# Substitutions in an antibody Fv against a DUF1874 protein

The target was a DUF1874 domain-containing protein from Fervidicoccus sp.

Target sequence: MAERRRLVILNALPLNSIPLTHFCVDVKRIDTDFLRHLAKEAKSINAEIANYIRHEATVKLLNQLLNLSLEPSSGLYQWREGDRIVVITLKKPIRGQEVSEVKPEDLDIFHVYVSEVCY

Starting Fv, with heavy (HC) and light (LC) chains each numbered sequentially: VH: EVQLVESGGGLVKPGGSLRLSCAASGFTLSDNYSNWVRQAPGKGLEWVGRIRSKANGGPTDYAAPVKGRFTISRDDSKNTLYLQMNSLKSEDTAVYYCTTAILNSKNGRSVFYWGQGTLVTVSS VL: QSVLTQPPSVSGAPGQRVTISCTGSSSNAGIEYGVYWYQQLPGTAPKLIIYGDGERPSGVPDRFSASKSGPSASLAITGLQAEDEADYYCQSFDFWLGNKSVFGTGTKVTVL

In silico complex, binder last:
Amino acid sequence: MAERRRLVILNALPLNSIPLTHFCVDVKRIDTDFLRHLAKEAKSINAEIANYIRHEATVKLLNQLLNLSLEPSSGLYQWREGDRIVVITLKKPIRGQEVSEVKPEDLDIFHVYVSEVCY
Amino acid sequence: EVQLVESGGGLVKPGGSLRLSCAASGFTLSDNYSNWVRQAPGKGLEWVGRIRSKANGGPTDYAAPVKGRFTISRDDSKNTLYLQMNSLKSEDTAVYYCTTAILNSKNGRSVFYWGQGTLVTVSS
Amino acid sequence: QSVLTQPPSVSGAPGQRVTISCTGSSSNAGIEYGVYWYQQLPGTAPKLIIYGDGERPSGVPDRFSASKSGPSASLAITGLQAEDEADYYCQSFDFWLGNKSVFGTGTKVTVL
């Protein structure tokens, strides 16, 4: 209980950051309305909202959707049990040039739960 | 065969201390997520605290009414979970159970195994 | 600490079906990710009767079943028998508190 609760925003789940010998990953595709709900709930319980997405256009869209002030990040995510994880990817791969605008329909959004207890 | 056996319960005066043990057999306790759960006479089940697996670092967490007074620990060489209870109060009177979540490899789901419980009575 | 709300009691005649609801607050109650159900006969430890997506441990009859939808789960007992008279608890986990266990308030089943 000593650690603050987190909503973690990633572009991919790094399996090598999870130090468990056995774990389960529950993955559900979600929409932007559910993502807003998660962010609102995180704020209401004073959870940290930690962003690890580098792509500036995606972060800009997330700030608009979630009413946040996230910064693009090149930090390395370290998994903590209890993290509530959202993985956000672009449906179309980025080709050699930077994508200047990202719309909600351009995203695949996944809620991910990692646990040593496999429900 | 998985077994959990609690011991160490008894009568203790308010302000006293008691250590409960939960001896595990048929599995490795330190690989698993374990809890202490209590039930006061005529009441429902109440989570007391937990210790996470050794791979997850073995951190402990406690319910607010017991935080600072109770300590969960594990002795890997004896495959035994402990609950150290200090500054006991009458409201700590309950049957204390240990429980452990163990993966059923056939279906990929964790099953909670329970001991039969040990009674702690806090009375002057 | 968080709780899961259950009706205090339900009753049925032998052979009938009874259901027990288990409802958590919002998405942080974790019911959609896992619910455990326990039967507790008087003077005994809780016995696990349902886990996962309705899996039954060995020896639990198939007249016990469970379902879940959103923040709610339900245990059903069909073909109600006298020995089913017991207290029943659900268990889930607080999704924001790192799998901290959350127990239901308990339901007494009475066989009429």

All structures and effects on binding described here were computed predictions, and none was measured.

## 1. LC I31P

LC Ile31, in CDR-L1, had no consistent contact with the target. The I31P variant was predicted to bind more strongly than the starting design and became the best design so far.

Proline made no consistent contact either, but in CDR-L3, LC Phe93 gained contact with target Val117 and LC Phe95 formed a backbone hydrogen bond to target Tyr113. Proline restricts the backbone, so it may have helped indirectly by settling the neighboring loops.

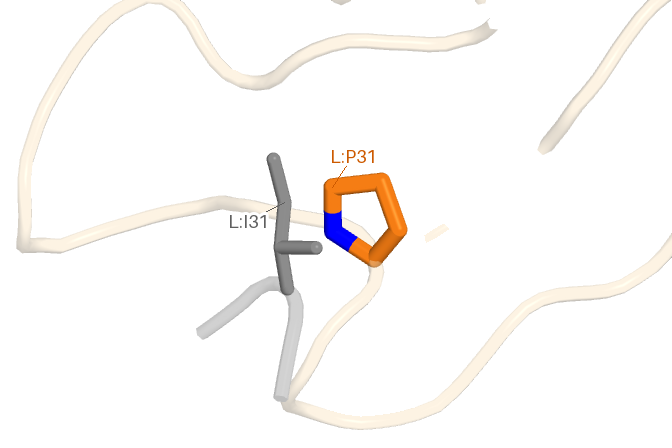
LC I31P, with the old side chain gray and the new one orange; target residues, blue in these close-ups, are too distant to appear here. The close-ups each come from a single predicted structure, whose polar contacts are dashed; a bond that most other predictions lack is treated as absent in the text.

## 2. LC A29I

LC Ala29, in the same loop, also lacked a regular partner on the target. When A29I was modeled, the complex was greatly destabilized, and the substitution was dropped.

The antibody could not be placed reliably on the target. One possibility is that the branched side chain crowded the interior of CDR-L1 and distorted it.

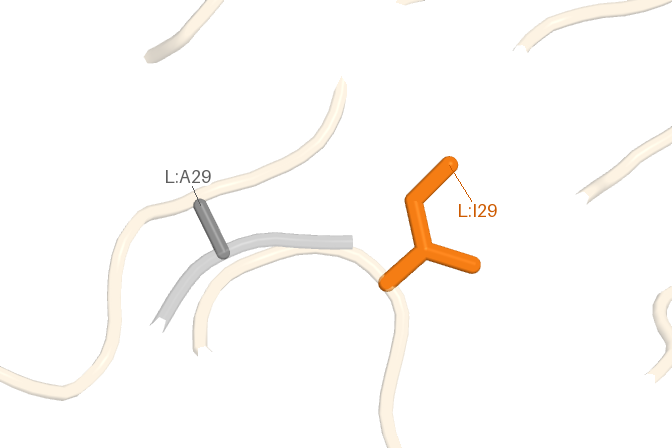
LC A29I laid onto the earlier design's pose, with no target residue near enough to draw.

## 3. LC L97P

LC Leu97, in CDR-L3, rested against target Arg5. In the L97P variant, the predicted interaction was roughly preserved, and leucine stayed.

Proline still touched Arg5, although LC Phe95 lost its backbone hydrogen bond to target Tyr113 and LC Asn99 no longer lay against that ring. The position apparently did not need leucine's full side chain.

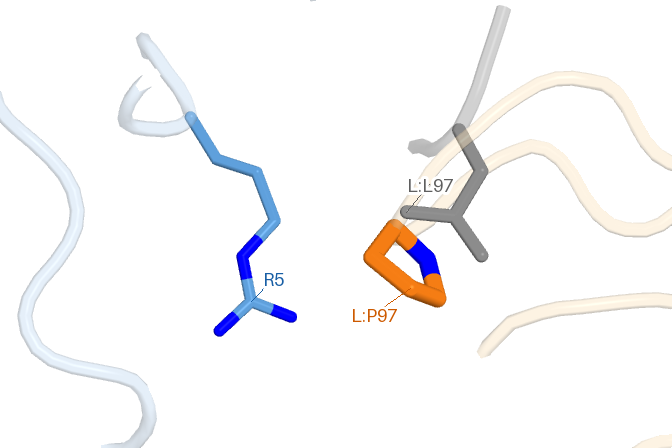
LC L97P beside target Arg5.

## 4. HC R52L

HC Arg52, in CDR-H2, lay against target Glu81 and formed a salt bridge with it. Given R52L, binding was expected to improve, and the substitution joined LC I31P in the best design so far.

Leucine gave up the salt bridge but touched both target Glu81 and Glu116. LC Asn99 picked up a hydrogen bond to Glu81 and lost its packing with target Tyr113. A salt bridge must repay the cost of shedding water and fixing a flexible side chain, so the compact leucine may have filled this space more cheaply.

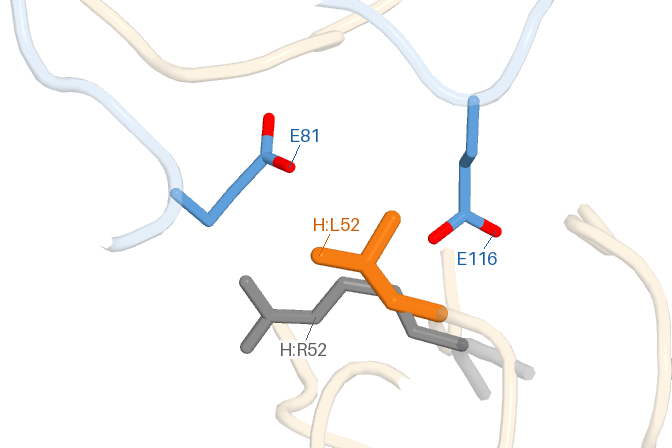
HC R52L with target Glu81 and Glu116.

## 5. LC F95P

LC Phe95, in CDR-L3, contacted target Tyr113. The F95P variant was predicted to bind about as strongly as the best design so far and was not adopted.

Proline kept the Tyr113 contact and also reached target Arg84, suggesting that an aromatic ring was dispensable here.

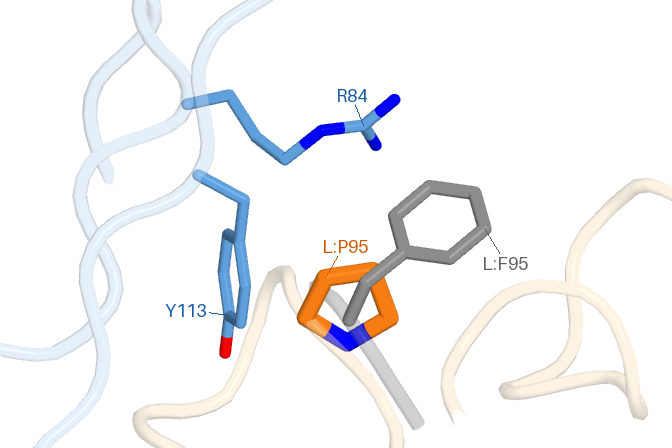
LC F95P with target Arg84 and Tyr113.

## 6. HC F112W

HC Phe112, in CDR-H3, sat against target Val117. The F112W variant showed weaker predicted binding than the best design so far, so phenylalanine remained.

Tryptophan touched the same valine and found no new partner. The contacts did not explain the decline, though the larger ring may have fitted less comfortably.

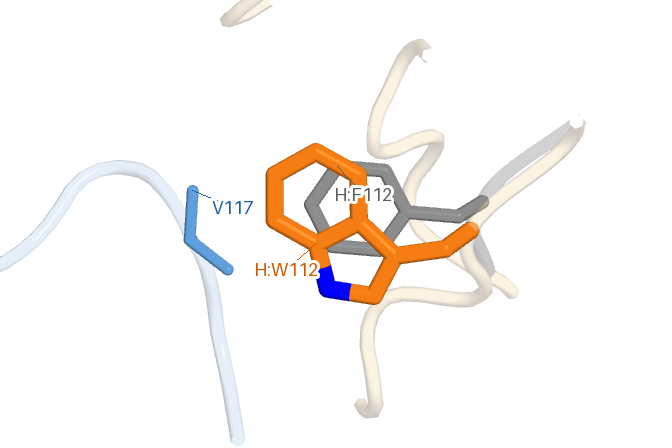
HC F112W beside target Val117.

## 7. LC L97D

This substitution put a negative charge in place of LC Leu97, which leaned on target Arg5. When L97D was modeled, the stability of the complex was essentially unaffected, and leucine was retained.

Aspartate formed a salt bridge with Arg5. The attraction may have only offset the lost packing and the cost of taking the charges out of water.

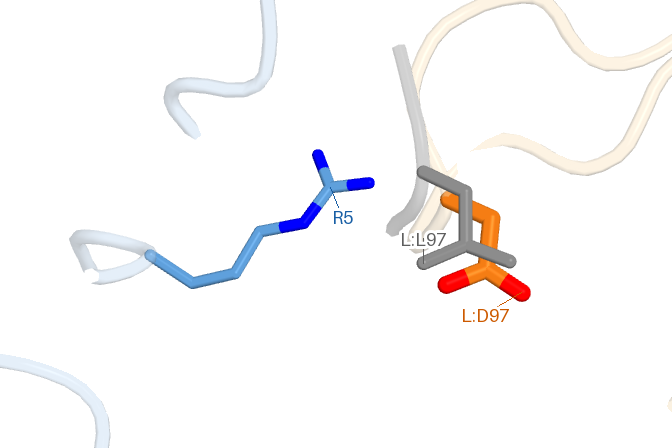
LC L97D beside target Arg5.

## 8. HC Y33F and LC W96F

HC Tyr33, in CDR-H1, touched target Glu116 and Val117, while LC Trp96, in CDR-L3, spanned target Arg5, Leu7, Ala42, Ile45 and Arg84. In the variant combining HC Y33F and LC W96F, the predicted interaction was weakened, and neither was kept.

HC Phe33 retained both partners. LC Phe96 held Ile45 and Arg84 and added target Glu41, but lost the others, and LC Leu97 came away from Arg5. The smaller ring plausibly covered this patch less well, although the missing tyrosine hydroxyl could also have mattered.

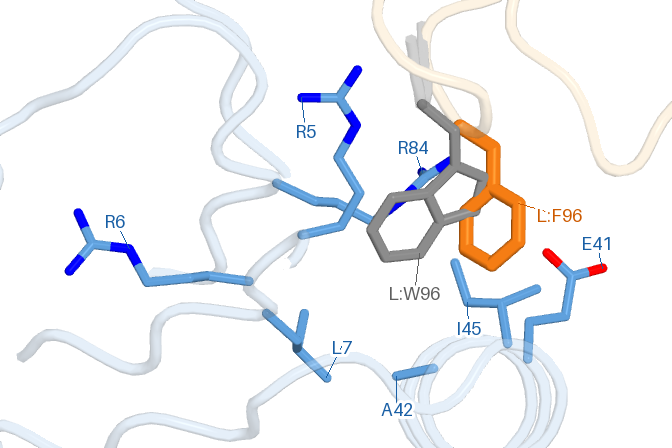
LC W96F among target residues including Arg5, Leu7, Glu41, Ala42, Ile45 and Arg84.

## 9. HC S110F

HC Ser110, in CDR-H3, nestled against target Val117 and Cys118, with both its backbone and its side chain hydrogen bonded to the Cys118 backbone. Given S110F, binding was expected to be sharply diminished, and serine stayed.

No dependable arrangement of the complex emerged. Phenylalanine lacks the hydroxyl, and its bulk probably prevented the close approach that backbone pairing requires.

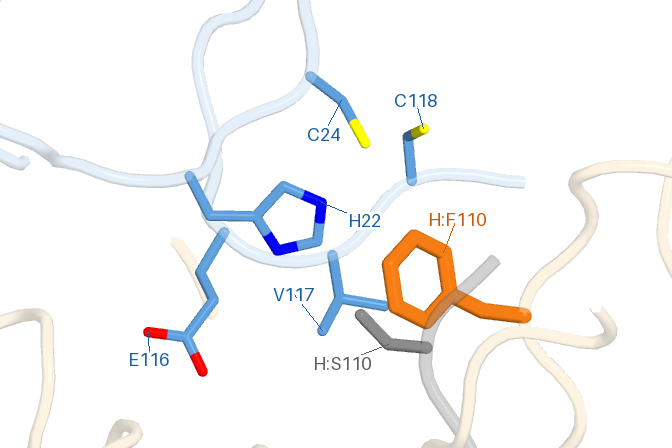
HC S110F with target His22, Cys24, Glu116, Val117 and Cys118.

## 10. HC N56S and LC Y33W

HC Asn56, in CDR-H2, touched target Leu20 and Trp79 and hydrogen bonded to target Glu81 and Glu116. LC Tyr33, in CDR-L1, met target Tyr119. The variant with HC N56S and LC Y33W was predicted to bind less strongly and was set aside.

Serine kept only the bond to Glu116, while tryptophan contacted target Asp26 and His111 instead of Tyr119. LC Leu97 lost target Arg5, and LC Asn99 lost its hydrogen bond to target Ser115. Either serine's shorter reach or the ring's change of partners could have been responsible.

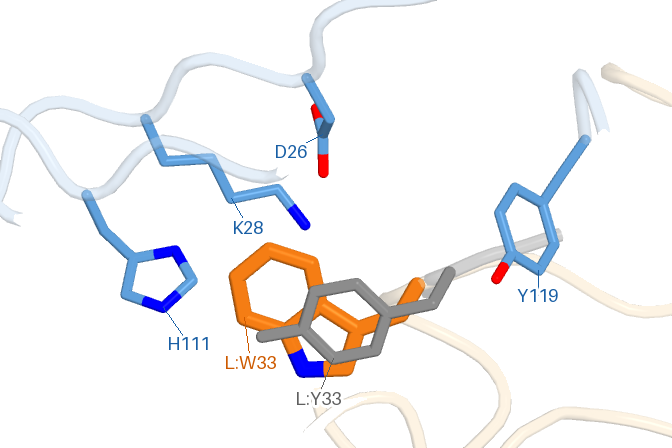
LC Y33W with target Asp26, Lys28, His111 and Tyr119.

## 11. LC G52R

LC Gly52, in CDR-L2, only grazed target Tyr119. The G52R variant showed much weaker predicted binding than the best design so far and was discarded.

Arginine lay against Tyr119, LC Asn99 gained a hydrogen bond to it, and LC Tyr33 reached target Lys28. However, HC Arg109 lost its bond to the Tyr119 backbone, HC Leu52 lost target Glu116, and LC Phe93 lost target Val117. The long side chain may have pushed the target's C-terminal tail out of position.

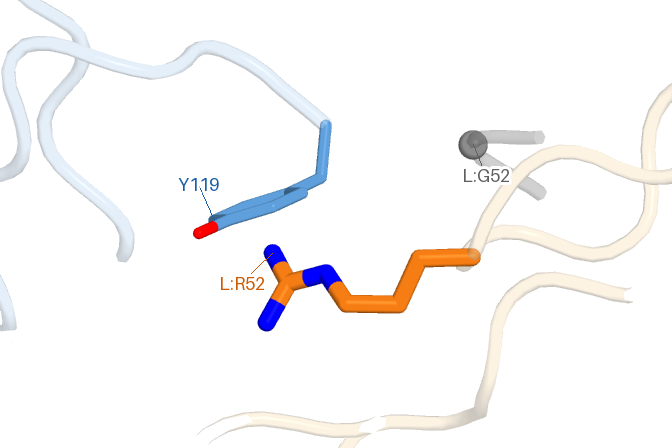
LC G52R near target Tyr119, with the earlier binder laid onto the new pose.

## 12. HC D31Y

HC Asp31, in CDR-H1, made marginal contact with target His22. When D31Y was modeled, the complex was destabilized, so aspartate remained.

Tyrosine likewise only brushed His22, and LC Asn99 gained a hydrogen bond to target Tyr119. These contacts did not account for the result.

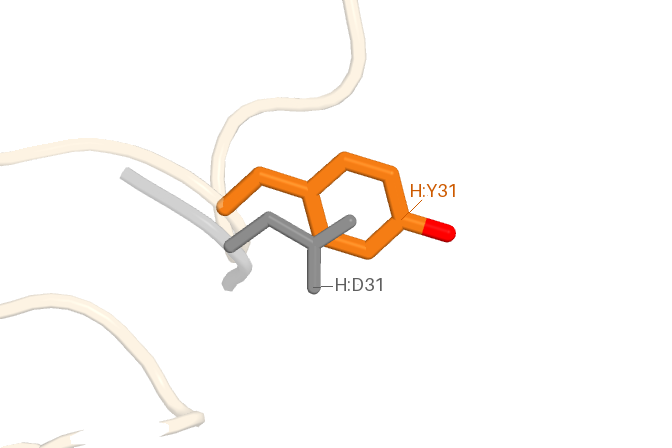
HC D31Y, with no target residue close enough to be shown.

## 13. HC Y33F and HC R109G

HC Tyr33 contacted target Glu116 and Val117, while HC Arg109, in CDR-H3, lay along target Tyr119 and hydrogen bonded to its backbone. In the variant carrying Y33F and R109G, the predicted interaction was severely weakened, and both were dropped.

The modeled complex was too uncertain to show new contacts. Glycine could have removed support for Tyr119 and loosened CDR-H3, but neither substitution was tried alone, so their contributions could not be separated.

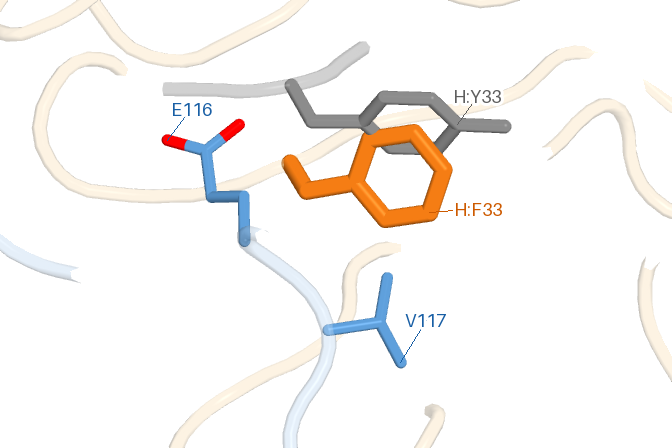
HC Y33F with target Glu116 and Val117.

## 14. LC G34F

LC Gly34, in CDR-L1, was just within reach of target Tyr119. Given G34F, binding was expected to be diminished, and glycine was kept.

Phenylalanine contacted target Asp26 and Tyr119, but LC Phe93 lost target Val117, and LC Asn99 traded its hydrogen bond to target Ser115 for one to Tyr119. As with LC G52R, bulk beside Tyr119 seemed to create contacts at the expense of existing ones.

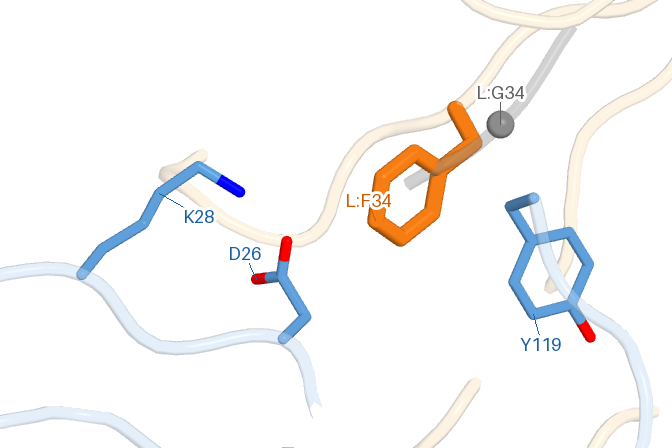
LC G34F with target Asp26, Lys28 and Tyr119.

## 15. HC V111I and LC L97A

HC Val111, in CDR-H3, had no persistent target contact, while LC Leu97 rested on target Arg5. The variant with HC V111I and LC L97A was predicted to bind more strongly, and both entered the best design so far.

Isoleucine also lacked a regular partner, and alanine scarcely reached Arg5. The adjacent LC Trp96 gained a backbone hydrogen bond to Arg5, while LC Asn99 lost its bond to target Glu81. Alanine may have let the backbone approach the target, or isoleucine may have braced CDR-H3; no variant isolated either effect.

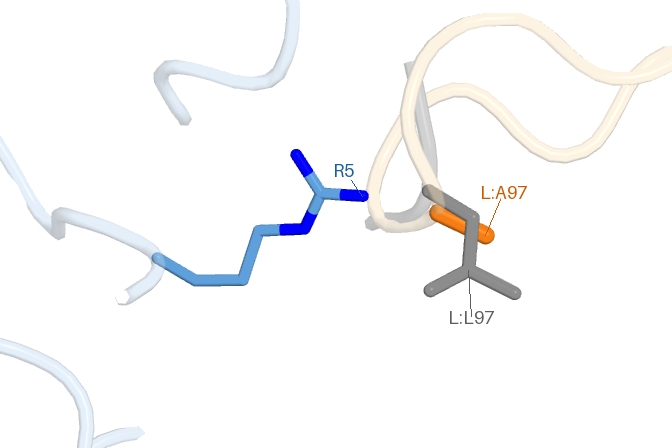
LC L97A beside target Arg5.

## 16. HC Y33L and LC W96L

HC Tyr33 now touched target Val117, and LC Trp96 contacted target Arg5, Arg6, Ile45 and Arg84 in addition to its backbone bond. The variant with HC Y33L and LC W96L showed far weaker predicted binding than the best design so far and was rejected.

HC Leu33 touched target Glu116 and Val117. LC Leu96 kept the backbone bond to Arg5 but otherwise met only Arg84. LC Tyr33 lost target Tyr119, while LC Asn99 gained contact with target Tyr113. As in variant 8, the result suggested a need for tryptophan's broad ring, but HC Tyr33 was replaced both times too.

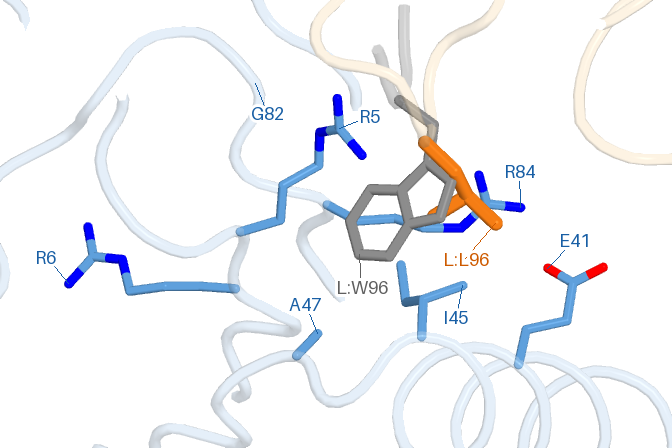
LC W96L among target residues including Arg5, Arg6, Glu41, Ile45 and Arg84.

## 17. HC L52R

HC Leu52 sat against target Glu81 and Glu116, and L52R restored the starting residue. When it was modeled, the complex was strongly destabilized, so leucine stayed.

Arginine remade the salt bridge with Glu81 but lost Glu116. LC Tyr33 again left target Tyr119, and LC Asn99 met target Tyr113. This agreed with variant 4 and suggested that fit mattered more here than complementary charge.

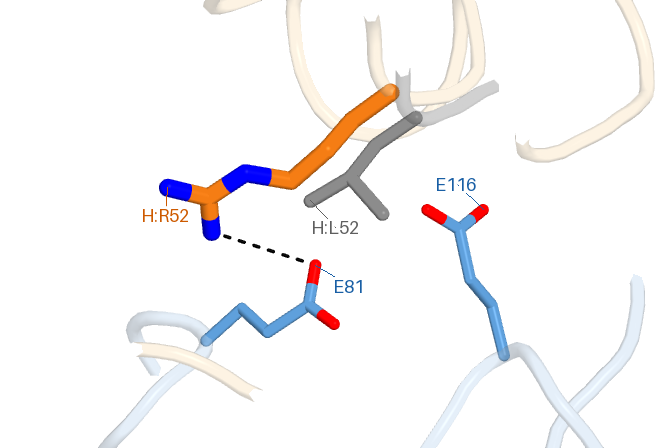
HC L52R with target Glu81 and Glu116.

## The final design

The best design overall was variant 15, carrying HC R52L, HC V111I, LC I31P and LC L97A. Its predicted binding was far better than that of the starting design, although confidence in the modeled interface was only moderate.

Final sequence: VH: EVQLVESGGGLVKPGGSLRLSCAASGFTLSDNYSNWVRQAPGKGLEWVGRILSKANGGPTDYAAPVKGRFTISRDDSKNTLYLQMNSLKSEDTAVYYCTTAILNSKNGRSIFYWGQGTLVTVSS VL: QSVLTQPPSVSGAPGQRVTISCTGSSSNAGPEYGVYWYQQLPGTAPKLIIYGDGERPSGVPDRFSASKSGPSASLAITGLQAEDEADYYCQSFDFWAGNKSVFGTGTKVTVL

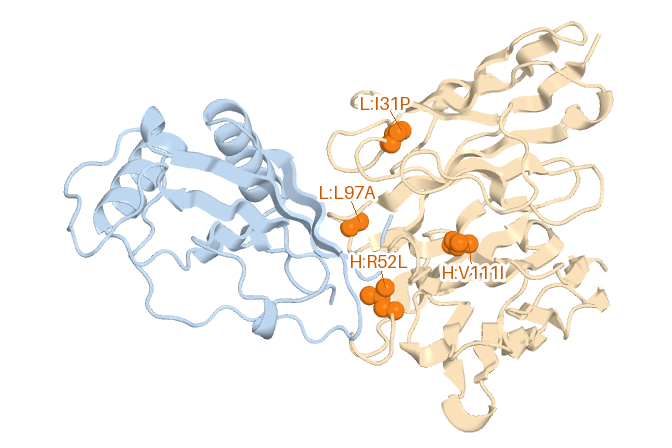
The whole final complex, with the target pale blue, the antibody pale orange and the side chains that differ from the start as orange spheres.

## What the predictions favored

The modeled interface centered on the target's tail, from Glu116 to Tyr119. HC Ser110 paired with the backbone of target Cys118, favoring a small hydrogen-bonding side chain there. HC Tyr33, HC Ala101, HC Phe112 and LC Phe93 gave target Val117 a largely nonpolar seat, with phenylalanine preferred to tryptophan at HC 112. HC Arg109 and the rings of LC Tyr33, Tyr36, Phe93 and Phe95 held target Tyr119, though LC 95 had tolerated proline.

Beside target Glu81 and Glu116, the predictions favored leucine over arginine at HC 52, with neutral HC Ser53 and Asn56 supplying hydrogen bonds. A broad aromatic side chain at LC 96 appeared to suit the patch around target Arg5, Ile45 and Arg84. The case for keeping HC Tyr33, Asn56 and Arg109 and LC Tyr33 and Trp96 rested on their contacts and on paired substitutions only.

Away from direct contact, proline was favored at LC 31. LC 97 accepted varied chemistry, and alanine there was favored together with isoleucine at HC 111. The predictions argued against adding bulk at HC Ser110, HC Asp31, LC Ala29, LC Gly34 or LC Gly52, and against counting on a salt bridge to improve binding. They favored a binder that left room for the target's tail and preserved the contacts around it.